# A nanobody at the helix and strand of an I78 family peptidase inhibitor

A tryptophan on a β-strand, close to a helix rich in small side chains, was the landmark of this site. The target was a peptidase inhibitor I78 family protein from Sphingomonadaceae, possibly a single domain of it. All structures and effects were computed, not measured, and came from a model that predicted and rated each interface.

Target sequence: MRYVATFTLLMLSSCATAQAGDPSNASNEGACRSEQLNQFVGQKADASVGAKMLEVSGARVLRWVAPGMAVTMDFRADRLTVTYDAAYMITQVSCG

Starting nanobody: QVQLVESGGGSVQAGGSLRLSCAASGNIGIIFAMGWFRQGPGKEREGVASIRSYDGKTYYTDSVKGRFTISQDNAKNTIYLQMNSLKPEDTAMYFCAGVSWYSARYDDPSDYDYWGRGTQVTVSS

Predicted structure:
């Protein structure tokens, strides 16, 4: 007596193959954009100007750099770094 | 470069009210947010309330929501904490703090750059 149990293969394809690509990609989504930042050089360093720079650049973080201030040497694509002089005037605005 | 001076602390019975003030001086233009922190006996310093300087957006810890109100007077470079319906567990040293970093949240004391000396609040039962 030979019993051949035909076991119905459960196809795993419904779980593994239905994944559409995630919207995450190598684009600058959420990254700091520098194209419009030069307009801020020569403006006063204050929080309202800082908020405007964040809006224009799309950055999520801003650090101020005072004259002689030590900063970390890391790069962050979502950060503005804003340098000001002793008169509290912005001298440099960059992404990183 | 930034100095913060608290005032308005004191003793009050439970159910009472106090108003704290924090006057800021120095290079205050770069401050993105100011806030109140507290430290009770044997406890870690915890966030109470904060206010974002340029748009007035506020944050409150859950235990004070509906009882405490943070506000700012930009003409006087001063923030306030109106504390109503005070409870014995509100007893703490209250600190004013300021932050020069832009961030999404202002509830973590490790993010704050500038600190006042504190003012004592004591609530008796």
């Amino acid at each position: 007596m030979r019993y051949v149990a035909t076991f119905t293969l459960l196809m795993l394809s419904s779980c593994a193959t239905a994944q559409a690509g995630d919207p995450s990609n190598a684009s600058n989504e959420g990254a700091c954009r520098s194209e419009q930042l030069n307009q801020f050089v020569g403006q006063k360093a204050d929080a309202s100007v800082g908020a405007k720079m964040l809006e224009v650049s799309g950055a999520r973080v801003l650090r101020w750099v005072a004259p002689g201030m030590a900063v970390t040497m890391d790069f962050r694509a979502d950060r503005l770094t804003v340098t000001y002089d002793a008169a509290y005037m912005i001298t440099q605005v960059s992404c990183g | 470069q930034v100095q913060l001076v608290e005032s308005g602390g004191g003793s009050v019975q439970a159910g009472g009210s106090l108003r704290l003030s924090c006057a800021a001086s120095g290079n205050i233009g770069i401050i993105f947010a100011m806030g109140w922190f507290r430290q009770g006996p044997g406890k870690e310093r915890e966030g109470v309330a904060s206010i974002r300087s340029y748009d007035g957006k506020t944050y409150y810890t859950d235990s004070v929501k509906g009882r405490f109100t943070i506000s700012q007077d930009n003409a006087k470079n001063t923030i306030y904490l109106q504390m109503n319906s005070l409870k014995p567990e509100d007893t703490a040293m209250y600190f004013c703090a300021g932050v020069s970093w832009y961030s999404a949240r202002y509830d973590d004391p490790s993010d704050y750059d500038y600190w006042g000396r504190g003012t004592q609040v004591t609530v008796s039962s």

Numbering ran sequentially along each chain, without an antibody scheme. In the binder's CDR1 loop, N27 rested against target Y88, G29 shared a backbone hydrogen bond with target A47, and both I30 and F32 met the target tryptophan, W64. In CDR2, Y54 lay on the helix, while S100, W101 and Y102 of CDR3 followed the strand. Each design was built from, and compared with, the best so far, called the incumbent. All mutations were in the binder.

## Around the target's A47 and W64

S53→N altered a CDR2 serine that only grazed target A47. The predicted effect was negative. The asparagine found no lasting partner on the target, though so faint a lost contact hardly explained the result.

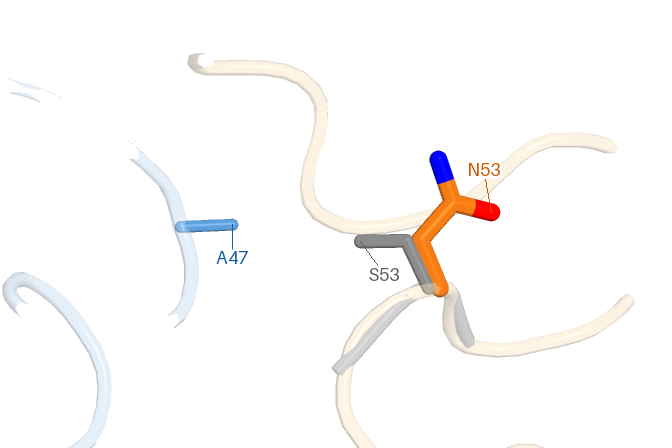
S53→N beside target A47, with the old side chain in gray, the new one in orange and the target in blue. These views use one predicted model apiece and draw its polar contacts as dashes; a bond that most other predictions lack is treated as absent in the text.

I30→L rearranged a side chain that lay against target A45 and W64, at a position that also made a backbone hydrogen bond to W64. Predicted binding was essentially unchanged, and the incumbent stayed. Leucine kept those interactions and reached target Y84, while binder W101 left target R63, so gain and loss may have cancelled.

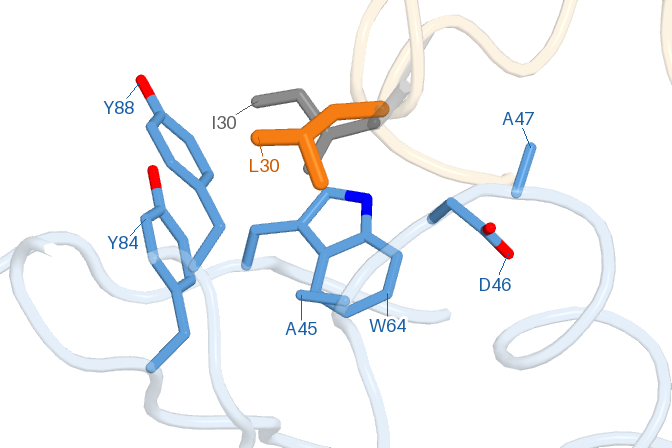
I30→L among target A45, W64, Y84 and Y88.

F32→W enlarged the ring that sat among target A47, G50, L62 and W64, bridging helix and strand. This design was a poorer predicted binder. It could not be placed on the target with confidence; perhaps the indole was too large for the space beside the helix glycine.

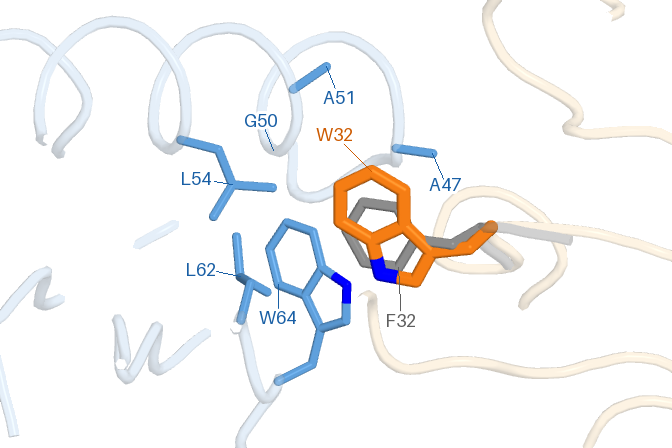
F32→W with target A47, G50, L62 and W64.

F32→L put a smaller, aliphatic side chain among those same residues. It was predicted to diminish binding greatly, and again no reliable arrangement emerged. With both a larger and a smaller hydrophobic residue disfavored, the position seemed to need phenylalanine's particular size and flat shape.

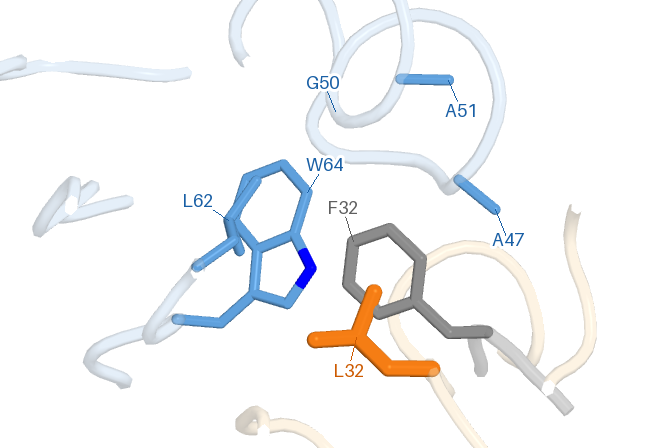
F32→L with target A47, G50, L62 and W64.

S100→P replaced the CDR3 serine that made a backbone hydrogen bond to target W64. The predicted effect was strongly negative, and the binding geometry became uncertain. Proline lacks an amide hydrogen and restricts the backbone, either of which could have disrupted that bond.

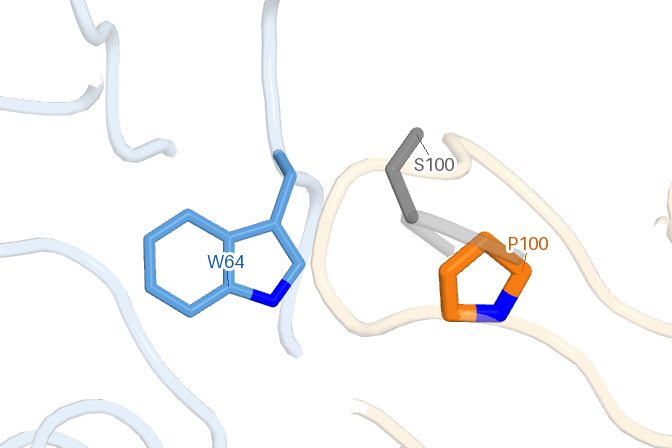
S100→P next to target W64.

N27→V + I30→E + Y102→V changed two loops together. N27 had touched target Y88, I30 had met target A45 and W64, and Y102 had leaned on target L54, R60 and L62 while pairing with the L62 backbone. The combination was predicted to destabilize the complex severely. No trustworthy pose remained. A charge in a nonpolar spot or the missing tyrosine ring might have been responsible, but the mutations could not be separated.

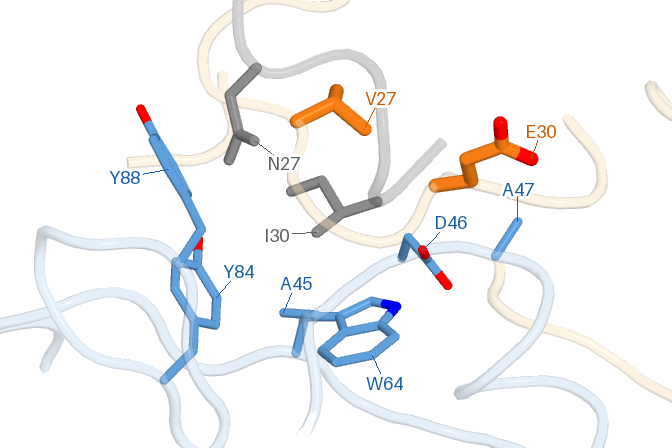
I30→E and N27→V near target A45, W64, Y84 and Y88.

## The helix face and neighboring CDR1 contacts

Y54→F removed the hydroxyl from the CDR2 ring lying across target A47, S48 and A51. It was predicted to boost binding, and this design became the incumbent. Phenylalanine touched the same residues, although binder W101 slipped off target R63. The alanine-rich surface probably suited a less polar ring.

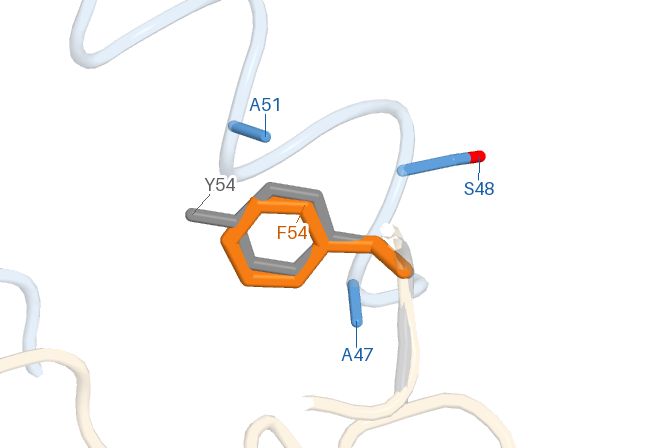
Y54→F over target A47, S48 and A51.

I30→L was then made alongside F54, again replacing the isoleucine against target A45 and W64. This time it gave a far poorer predicted binder. Leucine kept the local interactions and added target Y84 as before, but binder F54 lost target A47, and binder Y102 lost both its packing and its backbone bond with target L62. The same mutation apparently shifted the whole nanobody in this background, a reminder that tolerance depends on context.

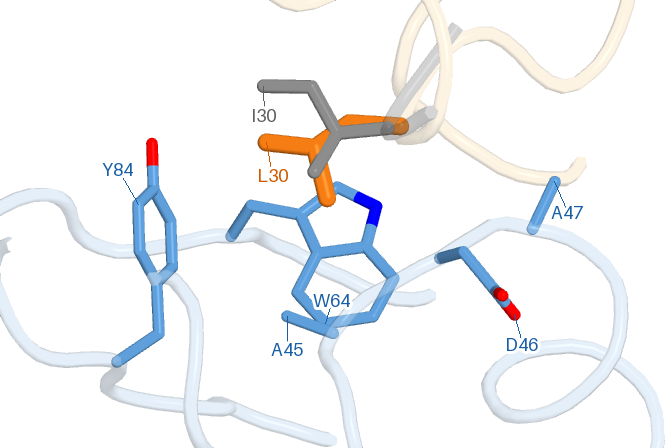
I30→L with target A45, A47, W64 and Y84.

I30→Y + I31→Y + Y102→M replaced the isoleucine on target A45 and W64, a neighbor that brushed target A47, and the tyrosine on target L54, R60 and L62. Predicted binding fell sharply. With no dependable structure to inspect, crowding in CDR1 and loss of the CDR3 ring both remained possible causes.

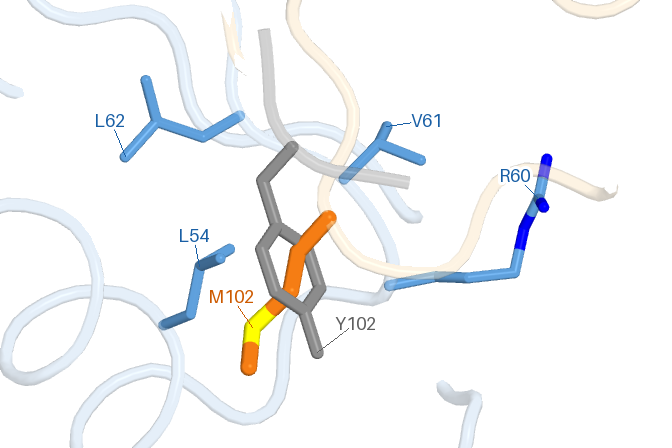
Y102→M beside target L54, R60, V61 and L62.

F54→I exchanged the ring on target A47, S48 and A51 for a branched chain. The mutation was predicted to destabilize the complex markedly. Isoleucine reached only A47, suggesting that it took a broad, flat side chain to cover these small helix residues.

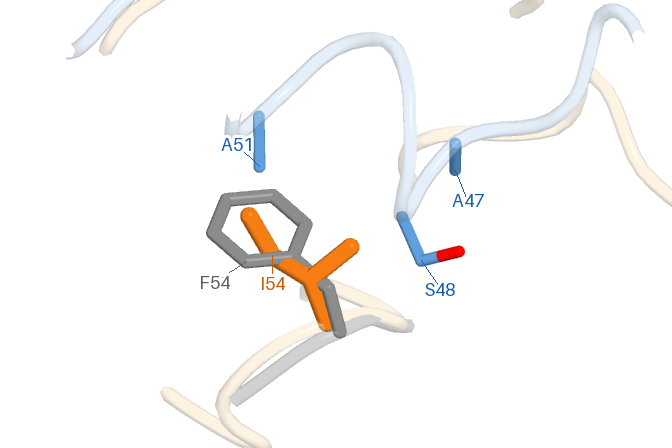
F54→I at target A47, S48 and A51, with the old binder laid onto the new pose.

## The strand and the adjoining helix

S103→L changed a CDR3 serine in fleeting contact with target R60. The predicted effect was positive, and L103 was carried forward. Leucine itself only skimmed target V61, but binder W101 regained target R63, so the benefit may have come indirectly, through the way the loop sat.

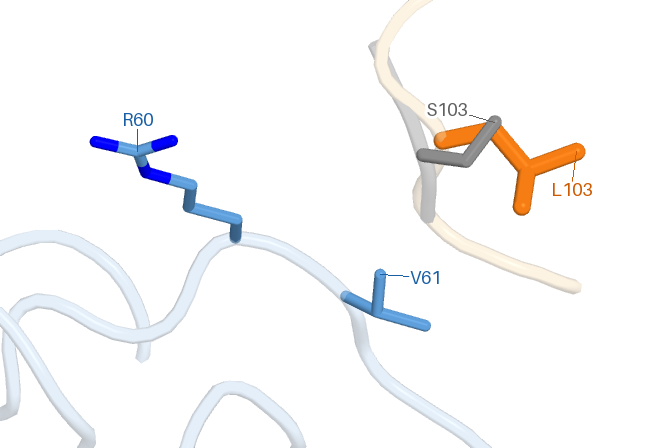
S103→L near target R60 and V61.

W101→T took away the indole resting on target V61 and R63. The result was a better predicted binder and the new incumbent. Threonine made only glancing contact with target V61 and L62, but over in CDR1, N27 gained a hydrogen bond to target Y88 and I30 settled against that same tyrosine. Removing the indole may have let the nanobody seat itself differently.

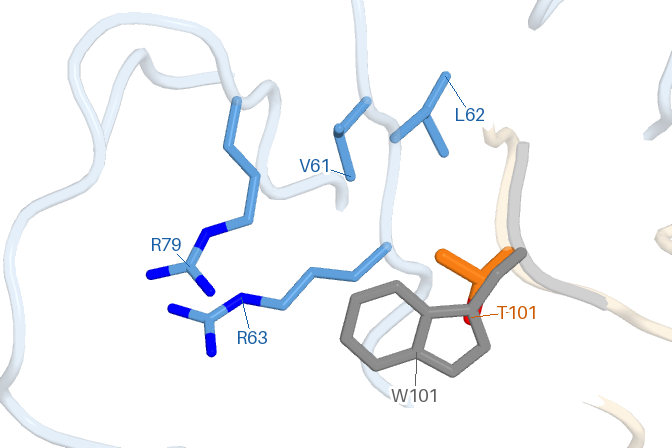
W101→T with target V61, L62, R63 and R79.

F54→W + V99→K + T101→F altered the ring then touching target A47 and A51, a valine with no consistent target contact, and the threonine that grazed target V61 and L62. Together they were predicted to stabilize the complex, and all three entered the incumbent. W54 spanned target A47, S48 and A51, F101 lay along target V61, L62 and R63, and K99 had no steady partner. The recent CDR1 gains at target Y88 disappeared. Wider aromatic coverage of helix and strand plausibly outweighed that loss, though no single mutation could be credited.

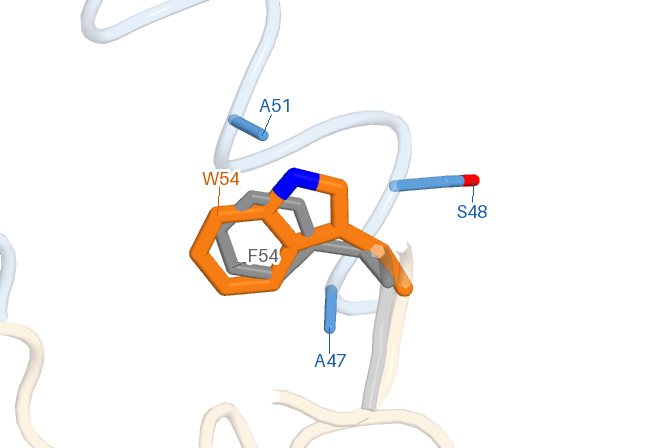
F54→W over target A47, S48 and A51.

S100→H + F101→Y + Y102→L rewrote the stretch facing the strand. S100 had hydrogen-bonded to target W64, F101 had covered target V61 through R63, and Y102 had engaged target L54, R60 and L62. The set was predicted to diminish binding greatly and yielded no convincing pose. Changing consecutive side chains may have upset the backbone bonds to the strand. Every design that replaced Y102 fared badly, but each carried other mutations too.

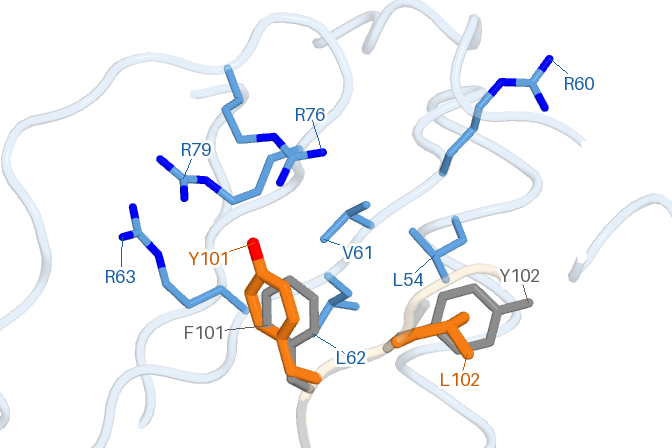
Y102→L and F101→Y near target L54, R60, V61, L62 and R63.

## The periphery of CDR3 and the patch by target Y84

D107→N neutralized a CDR3 aspartate that had no persistent contact with the target. The predicted effect was negligible, so the incumbent kept D107. Asparagine was equally unengaged, suggesting that this charge mattered little to the interface.

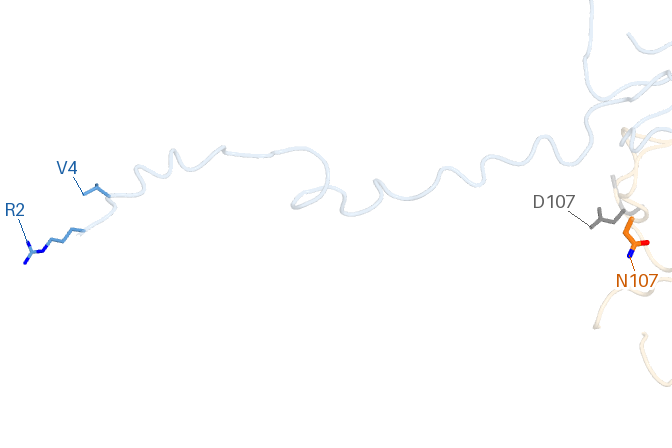
D107→N with target R2 and V4.

I30→F placed a ring where isoleucine met target A45 and W64. It was predicted to diminish binding. Phenylalanine preserved those contacts and the backbone bond and added target Y84 and Y88, but binder W54 lost target A47. As with leucine, reaching toward Y84 appeared to cost contact elsewhere.

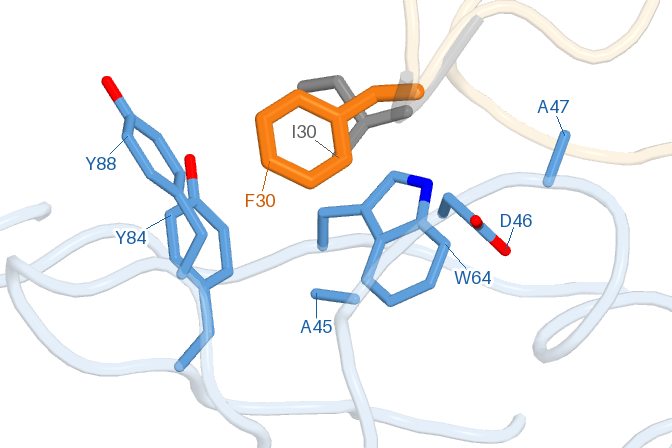
I30→F among target A45, W64, Y84 and Y88.

## The interface as a whole

The best design carried Y54→W + V99→K + W101→F + S103→L. It was a far better predicted binder than the starting nanobody, and its interface was modelled with confidence.

Final nanobody: QVQLVESGGGSVQAGGSLRLSCAASGNIGIIFAMGWFRQGPGKEREGVASIRSWDGKTYYTDSVKGRFTISQDNAKNTIYLQMNSLKPEDTAMYFCAGKSFYLARYDDPSDYDYWGRGTQVTVSS

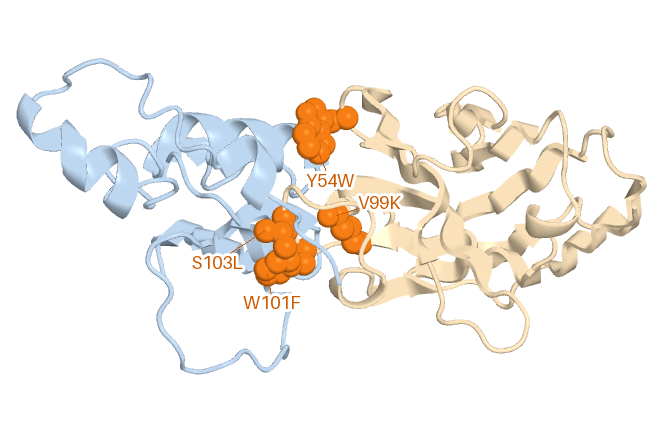
The final complex, with the target in pale blue, the binder in pale orange and side chains that differ from the start as orange spheres.

The predictions favored a binder that covered both helix and strand with largely nonpolar side chains while keeping backbone hydrogen bonds from G29, I30, S100 and Y102 to target A47, W64 and L62. In CDR1, shape appeared decisive: isoleucine at 30 beside target W64 and phenylalanine at 32 between helix and strand, with N27 retained against target Y88. Binder position 54 did best with an aromatic ring on the helix, either phenylalanine or, in combination, tryptophan.

Along the strand, the predictions favored leucine at binder position 103 and supported keeping S100 and Y102, although the tyrosine was never changed alone. Position 101 was more accommodating, with threonine improving on tryptophan and phenylalanine appearing in the best design. They argued against asparagine at binder position 53, resizing F32, proline at 100, isoleucine at 54, and replacements at 30 that gained local contacts while loosening the other loops.